# A helical minibinder against a rhodanese-related sulfurtransferase

A tryptophan flanked by two aspartates marked this site on a rhodanese-related sulfurtransferase from Gammaproteobacteria. Nearby lay a methionine, a proline-histidine loop and a helix carrying two more acidic side chains. An 86-residue minibinder faced this surface with its first and third helices. All structures and binding effects described here were inferred by computation, and none was observed in an experiment.

Target sequence: MHSTVVRPKPATSAEALAHFQRLMAFETDCWDVHYALNHNLQDFVLLDVRSLDTAKKGYIAGATLLPYPTINETTLSSYPDDTVFVVYCAGPHCNATEKAAVKLARLGRAVKKMIGGVTGWIDEGFELISDV

Starting binder: VSALERRLIARSIARILNYLFYYIRELVALPGGRRPAVRRARAYLLAQVAENIRYVERQPGVDPERAASALARLRRYRRRLRAWRN

Modelled complex:
Amino acid sequence: MHSTVVRPKPATSAEALAHFQRLMAFETDCWDVHYALNHNLQDFVLLDVRSLDTAKKGYIAGATLLPYPTINETTLSSYPDDTVFVVYCAGPHCNATEKAAVKLARLGRAVKKMIGGVTGWIDEGFELISDV
Amino acid sequence: VSALERRLIARSIARILNYLFYYIRELVALPGGRRPAVRRARAYLLAQVAENIRYVERQPGVDPERAASALARLRRYRRRLRAWRN
């Protein structure tokens, strides 16, 4: 008789290793993004996926403002097929990045989430710009 | 500790601190902290800050600049929470 802790059986060790290592492939963070932007290593397109009204009041320098509802084949058409997208939204509780990432992935695009969003950026002591 | 493990640790610290600092900011933005539940939340968050200071200090493989930044922010939030008593 086996407990419900071990039933279903765990994945194989190889499967578990691959799964838990992939967390680095799904996500980035504010520190790594800021480092890249400030060392001319921006080999990704940074997307602010919040509403334009919100984003224009304060967003990351070097980001493109692209609200997640507007992500589609047409709005992505100017980006080469091998573009790596990094998406962020307001903070750690915002799910717009997941929505944006699903849309990008369904369109065959490489994508990572920057955890922490705008609030994480500010907490690190990093600057925002505005369109005002 | 492997290079992968060091990167995972740094990312985990960033995630934990993102949430911790978010909750501290939400607490100190409340008008007046006279209710017992608010005082208990302050005490809990102070304990979490102290625990995270110890945790970051024990991570010998993390980039020293990144660790120093995290510690400075943790200590700044600790001071802010200590000063915020009501």

Each variant carried one swap and was compared with the reference, meaning the best design up to that point.

## Helix 1 beside the target's Met24 and Glu27

By the model's reckoning, the Leu8Met variant was a stronger binder than the starting design. Leu8, on helix 1, had rested against the target's Met24. Methionine kept that contact and also reached the target's Gln21, perhaps because its unbranched, flexible chain could extend farther along the surface. This variant became the reference.

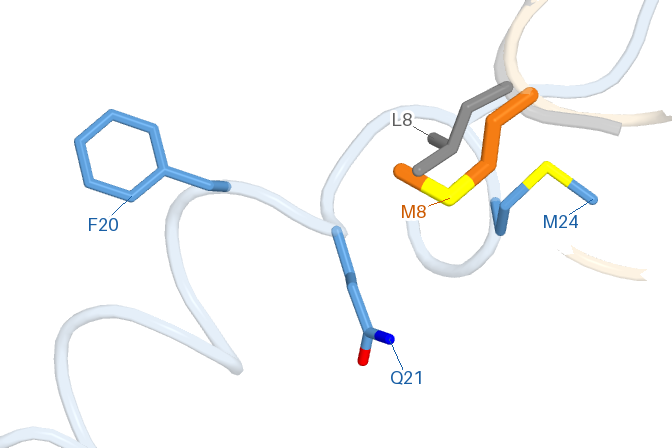
Leu8Met beside Phe20, Gln21 and Met24, with the old side chain in gray, the new one in orange and the target's residues in blue. These views use one predicted model apiece and draw its polar contacts as dashes; the discussion ignores those that don't recur across predictions.

Taken alone, Arg15Ile was expected to bind far less tightly than the reference. Arg15, two turns along helix 1, had formed a salt bridge with the target's Glu27 and lain against its Ile115. The variant could not be placed reliably on the target. Isoleucine has neither the charge nor the reach of arginine, and the salt bridge apparently outweighed any repulsion from the target's nearby Arg22.

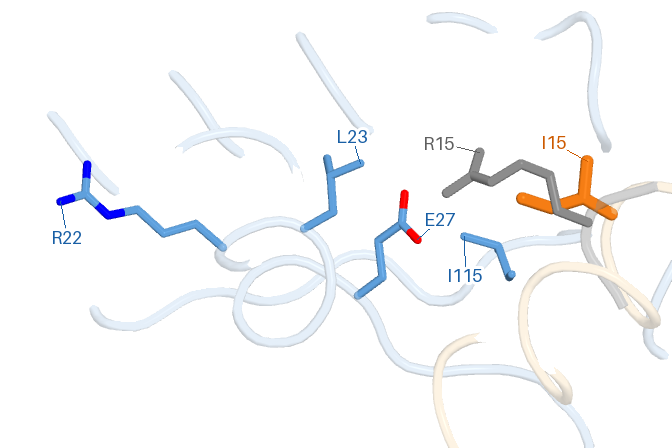
Arg15Ile with the target's Arg22, Leu23, Glu27 and Ile115.

## The acidic patches and the edges of the site

For Arg66Trp, the predicted call was reduced binding. From helix 3, Arg66 had bridged the target's Asp29 and Asp32 while leaning on its Trp31. The new tryptophan still met Trp31 but could form neither salt bridge, and the binder's Tyr19 and Tyr23 lost their packing against the target's His93. Aromatic contact seemed a poor substitute for positive charge here.

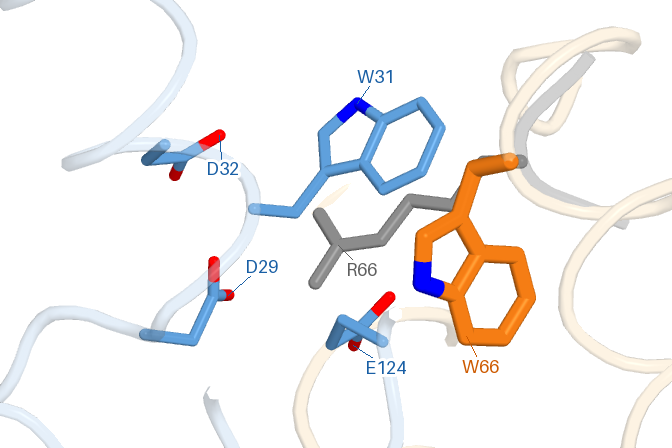
Arg66Trp with the target's Asp29, Trp31, Asp32 and Glu124.

With Arg25Val introduced, predicted affinity held about steady, and the reference was kept. Arg25, on helix 1, had paired with the target's Asp123, whereas valine made no lasting contact. The binder's Arg73 picked up a salt bridge to Asp123 and its Phe21 gained the target's Thr119, though Tyr19 and Tyr23 again slipped off His93. A second arginine within reach of the same acid may have made Arg25 dispensable.

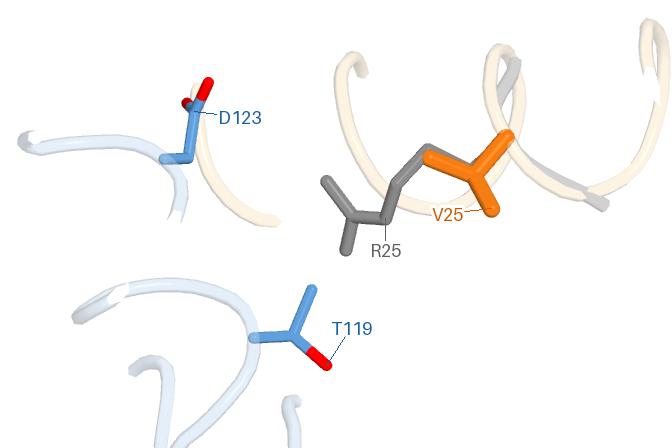
Arg25Val with the target's Thr119 and Asp123.

The model rated Leu4Tyr about as good a binder as the reference. Near the start of helix 1, Leu4 had only grazed the target's Gln21 and Met24. Tyrosine settled against both, but the binder's Met8 lost Gln21, so the larger ring may simply have traded one contact for another. The swap was not carried forward.

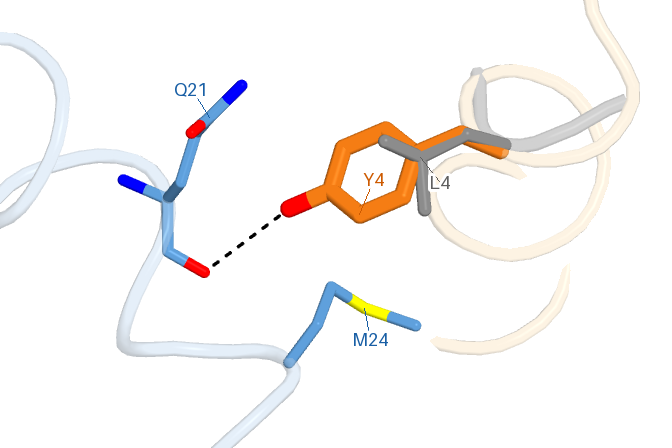
Leu4Tyr with the target's Gln21 and Met24.

On its own, Arg73His looked likely to bind much less tightly than the reference. Arg73, on helix 3, had lain along the target's Glu124 and formed a salt bridge with it. With histidine, the model found no convincing arrangement of the complex. Histidine is shorter and mostly uncharged at neutral pH, which probably left that acid without a partner.

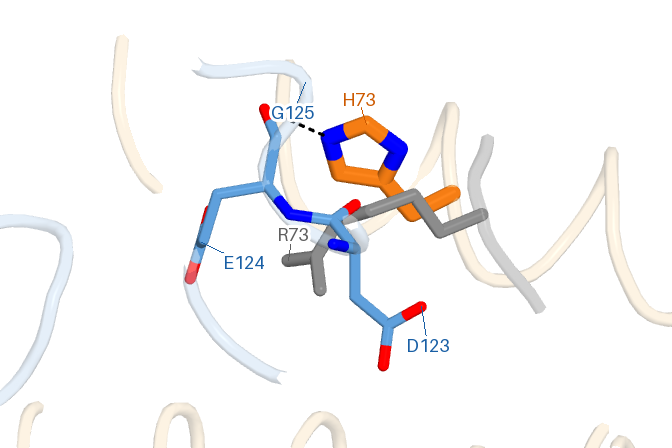
Arg73His with the target's Asp123, Glu124 and Gly125.

Next came Arg15Tyr, for which the prediction was sharply reduced binding. It removed the salt bridge to the target's Glu27, and no dependable bound structure emerged. Tyrosine is longer than isoleucine and can donate a hydrogen bond, so the similar result pointed to charge as the property both replacements lacked.

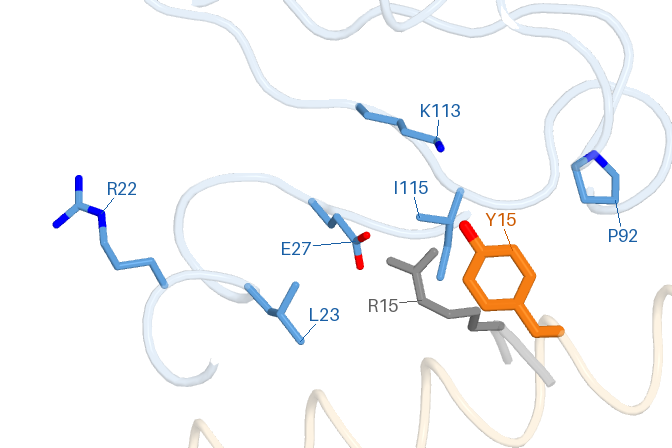
Arg15Tyr with the target's Arg22, Leu23, Glu27, Pro92, Lys113 and Ile115.

## The middle of the site and the target's Trp31

With Asn18Phe introduced, computed affinity fell steeply. Asn18, midway along helix 1, had touched the target's Pro92 and Gly116. Phenylalanine kept both and added Gly120, but the binder's Tyr19 lost its hydrogen bond to the Pro92 backbone and its contact with His93, and Met8 lost Gln21. A wholly nonpolar ring may have disturbed its neighbors while offering nothing to the polar groups around it.

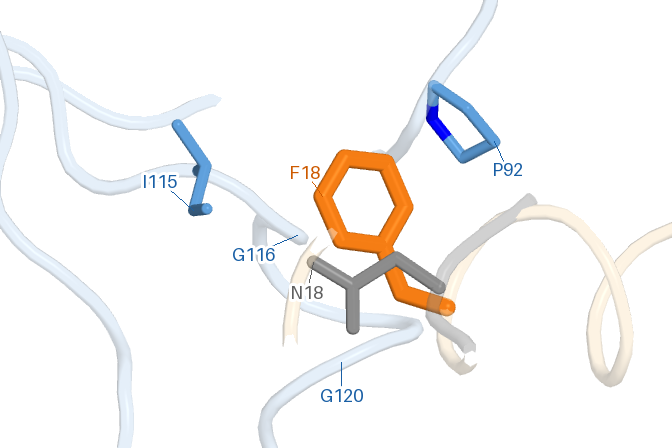
Asn18Phe with the target's Pro92, Ile115, Gly116 and Gly120.

By the model's estimate, Arg11Tyr was a far weaker binder than the reference. Arg11, on helix 1, had formed salt bridges with the target's Asp29 and Asp32, hydrogen-bonded to the Glu27 backbone, and nestled among Met24, Thr28, Asp29 and Ile115. The variant had no trustworthy binding mode. A rigid, neutral ring presumably could not replace a flexible chain whose charged tip served several acceptors at once.

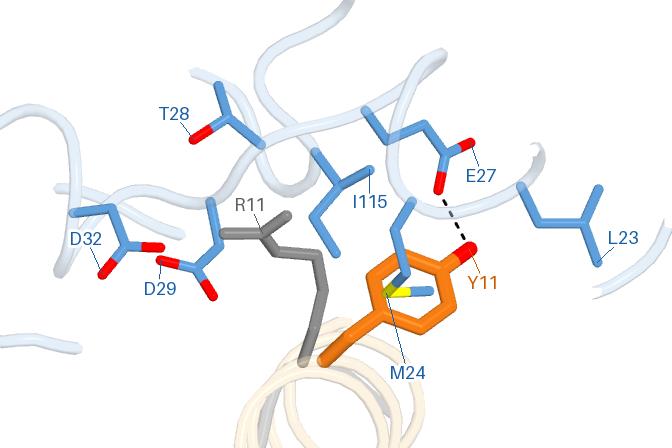
Arg11Tyr with the target's Met24, Glu27, Thr28, Asp29, Asp32 and Ile115.

Taken alone, Glu65Ser was expected to bind about as tightly as the reference, and it was not adopted. Glu65, on helix 3, had rested on the target's Trp31, which serine only brushed. The binder's Met8 also let go of Gln21. Neither contact appeared to contribute much.

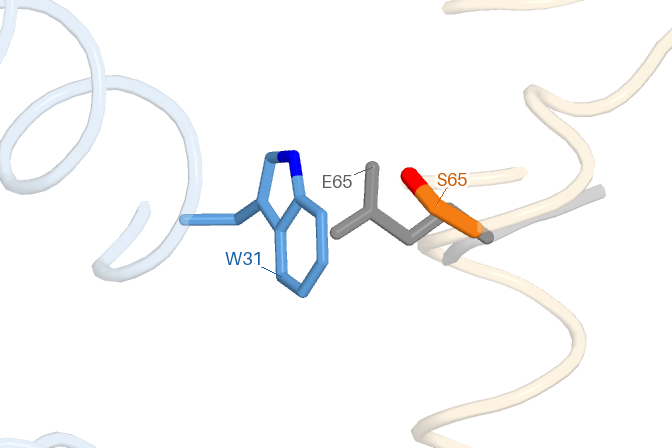
Glu65Ser with the target's Trp31.

For Asn18Tyr, the predicted call was enhanced binding. Tyrosine kept the asparagine's contacts with the target's Pro92 and Gly116, extended to Cys30, Ile115, Gly120 and Glu124, and hydrogen-bonded to both Glu124 and the Cys30 backbone. Elsewhere, the binder's Arg73 gained a salt bridge to Asp123 and Phe21 reached Thr119, while Met8 lost Gln21 and Tyr19 and Tyr23 stopped packing against His93.

Tyrosine differs from phenylalanine only by a hydroxyl, so the two new hydrogen bonds were the likeliest reason for the opposite outcomes. The glycines probably left room for a ring, but filling that room seemed to pay only with a polar tip. This variant, carrying Met8 and Tyr18, became the reference.

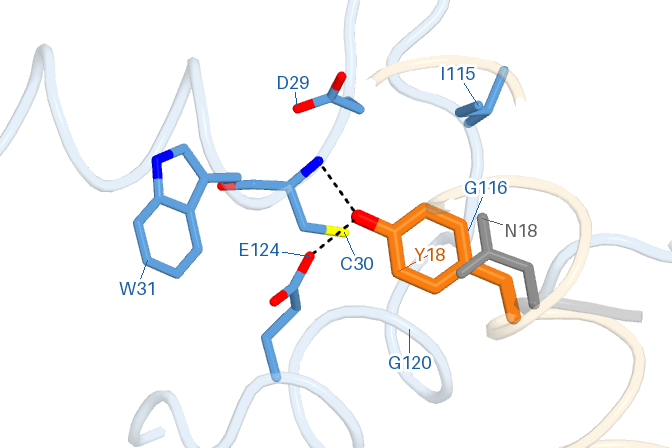
Asn18Tyr with the target's Cys30, Trp31, Ile115, Gly116, Gly120 and Glu124.

## Around the target's Asp123, Glu27 and Trp31

With Tyr77Asn introduced, modelled affinity stayed about level, and the reference stood. Tyr77, late in helix 3, had lain against the target's Asp123 and hydrogen-bonded to it. Asparagine made no persistent contact, and the binder's Tyr18 lost its touch on Pro92. The hydrogen bond from position 77 therefore did not seem essential.

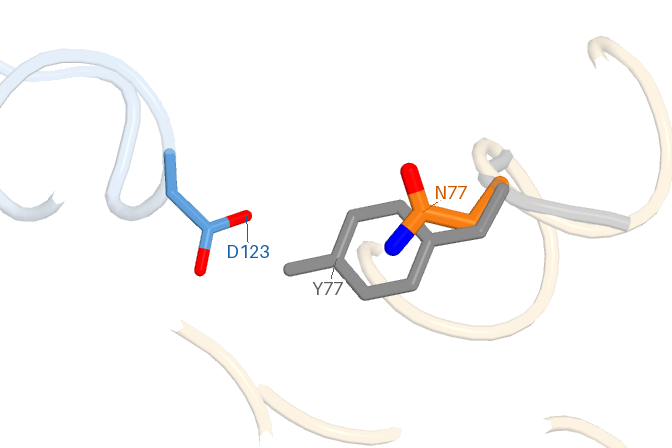
Tyr77Asn with the target's Asp123.

The model judged Arg15Tyr, now made alongside Tyr18, a much weaker binder than the reference. This time the complex could be modelled, with Tyr15 lying against the target's Glu27 and Ile115 and hydrogen-bonding to Glu27. The salt bridge was gone, however, and the binder's Arg11 lost its bond to the Glu27 backbone and its packing against Thr28 and Asp29. A neutral hydrogen bond apparently could not stand in for the charge pair, and the ring may also have displaced Arg11.

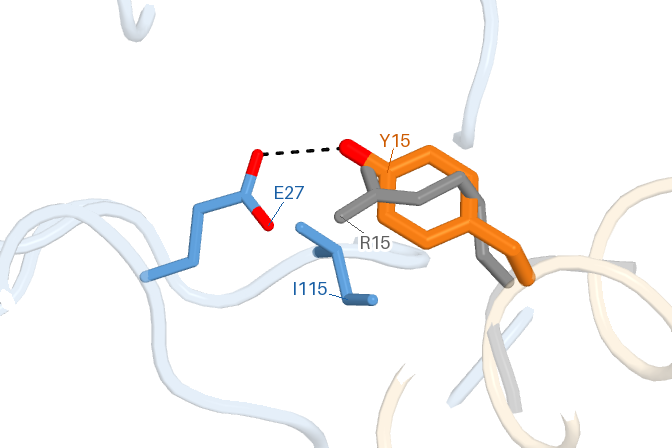
Arg15Tyr with the target's Glu27 and Ile115.

On its own, Glu65Ala looked likely to bind about as well as the reference, so it was set aside. Alanine still touched the target's Trp31, and the binder's Arg25 gained a hydrogen bond to Thr119. Together with the serine variant, this suggested that position 65 needed neither length nor negative charge.

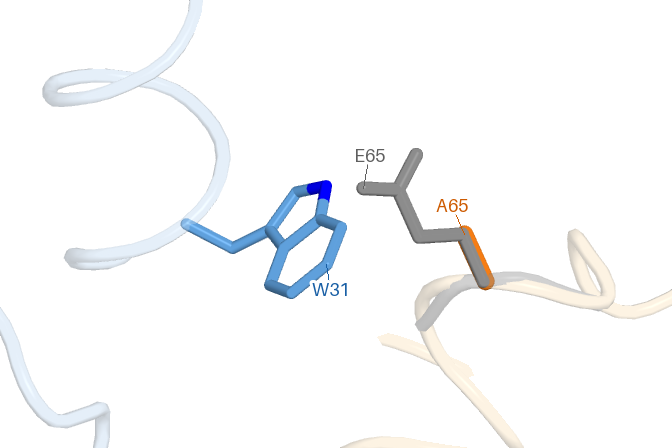
Glu65Ala with the target's Trp31.

Arg73Glu drew a prediction of greatly reduced binding. In this reference, Arg73 had packed against and formed salt bridges with both Asp123 and Glu124 of the target, and had bonded to the Asp123 backbone. The variant could not be docked with any certainty. Glutamate would put a negative charge against two others, and both it and histidine lacked the long cationic chain this spot seemed to need.

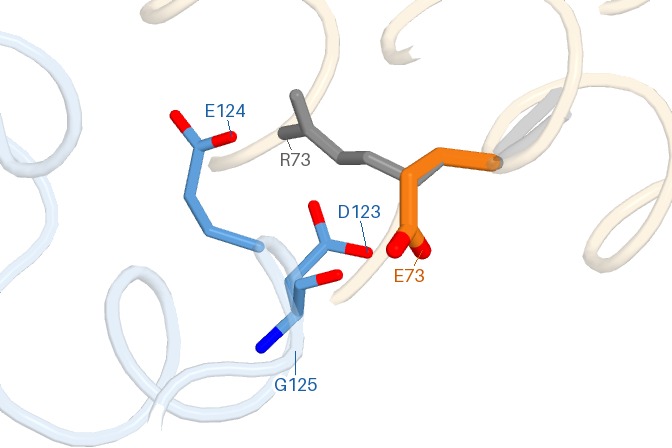
Arg73Glu, laid onto the earlier design's pose, with the target's Asp123, Glu124 and Gly125.

With Arg66Met introduced, predicted affinity dropped sharply, and no reliable complex was found. Methionine resembles the greasy stem of arginine but cannot pair with the target's Asp29 and Asp32. Both replacements at position 66 gave up those salt bridges. Tryptophan may have cost less because its broad ring preserved the contact with the target's Trp31.

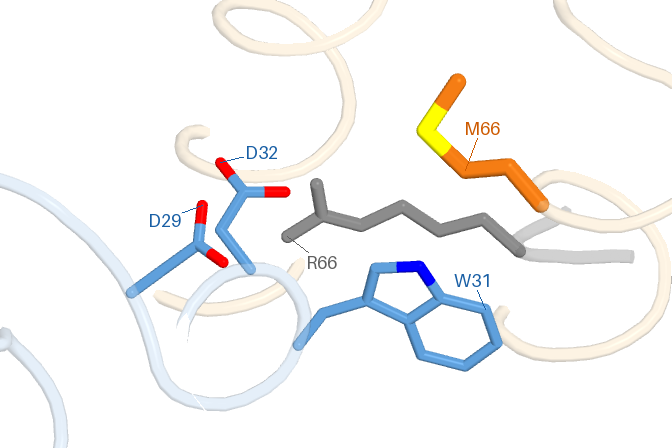
Arg66Met, laid onto the earlier design's pose, with the target's Asp29, Trp31 and Asp32.

## The patches at the target's Met24 and Asp123

By the model's reckoning, the reversion Met8Leu was about as good a binder as the reference. Both side chains rested on the target's Met24, and methionine's extra contact with Gln21 had already disappeared when Tyr18 arrived. Its earlier advantage thus seemed to depend on the rest of the design. Met8 stayed in the reference.

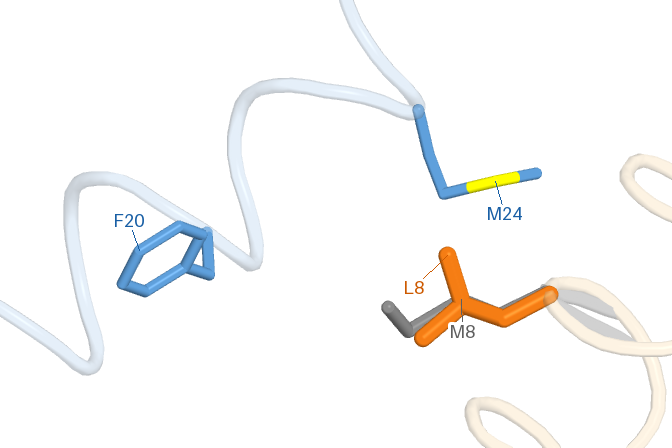
Met8Leu with the target's Phe20 and Met24.

Taken alone, Tyr77Leu was expected to bind less tightly than the reference. Leucine lost the tyrosine's hold on the target's Asp123, and the binder's Arg73 lost its salt bridge to that residue. Arg76 lost its bond to the Asp123 backbone and Phe21 left Thr119, although Arg25 now paired with Asp123 and Tyr19 regained His93. Since asparagine had been tolerated without contacting the target, these neighboring shifts were a likelier cause than the missing tyrosine bond alone.

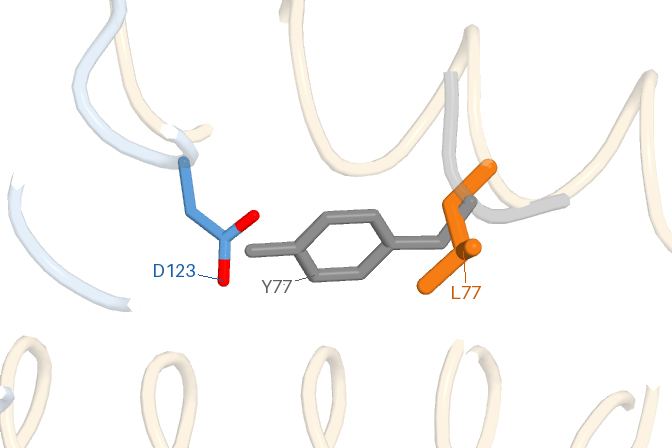
Tyr77Leu with the target's Asp123.

For Tyr77Lys, the predicted call was a large loss of binding. Tyrosine's contact with the target's Asp123 was replaced by no credible bound arrangement, although lysine might seem a natural partner for aspartate. The contacts did not explain this. One possibility was crowding of positive charge beside the binder's Arg73 and Arg76.

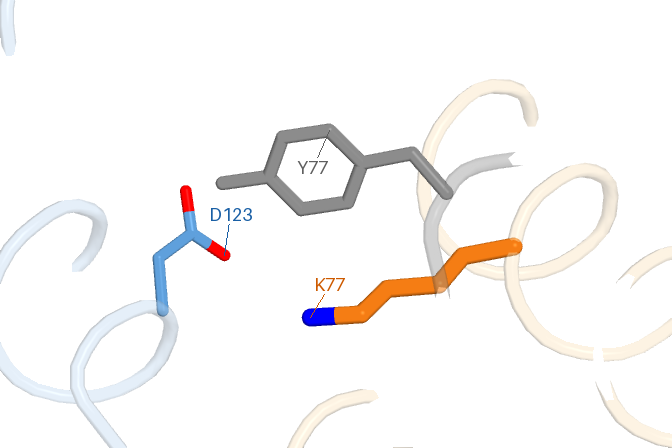
Tyr77Lys with the target's Asp123.

## The whole interface

The best design carried two swaps, Leu8Met and Asn18Tyr. It was predicted to bind far better than the starting design, and its interface was modelled with confidence.

Final binder: VSALERRMIARSIARILYYLFYYIRELVALPGGRRPAVRRARAYLLAQVAENIRYVERQPGVDPERAASALARLRRYRRRLRAWRN

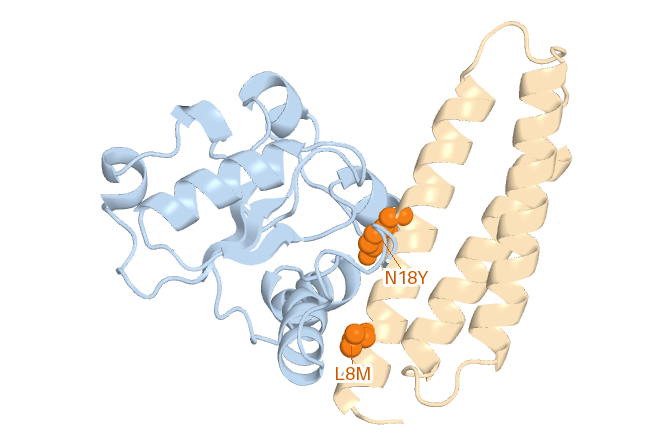
The final complex, with the target in pale blue, the binder in pale orange and the side chains that differ from the start as orange spheres.

For this target, the predictions favored four binder arginines facing acidic side chains: Arg11 and Arg66 at Asp29 and Asp32, Arg15 at Glu27, and Arg73 at Asp123 and Glu124. Every replacement tried at those positions lowered predicted binding, even when it kept some packing or offered a hydrogen bond. In the middle of the site they favored tyrosine at binder position 18, with its ring against the target's Gly116 and Gly120 and its hydroxyl within reach of Glu124 and the Cys30 backbone.

The edges were more forgiving in the model. Binder position 8 took methionine or leucine against the target's Met24 once Tyr18 was present, position 4 took tyrosine, position 25 took valine, and position 65 took serine or alanine. Position 77 suited a neutral side chain with a polar group, either tyrosine or asparagine. The binder's Tyr19, Phe21 and Tyr22 also lined the interface but were never varied.

The predictions argued against neutral or acidic replacements for the four arginines, a ring without its hydroxyl at position 18, and leucine or especially lysine at position 77.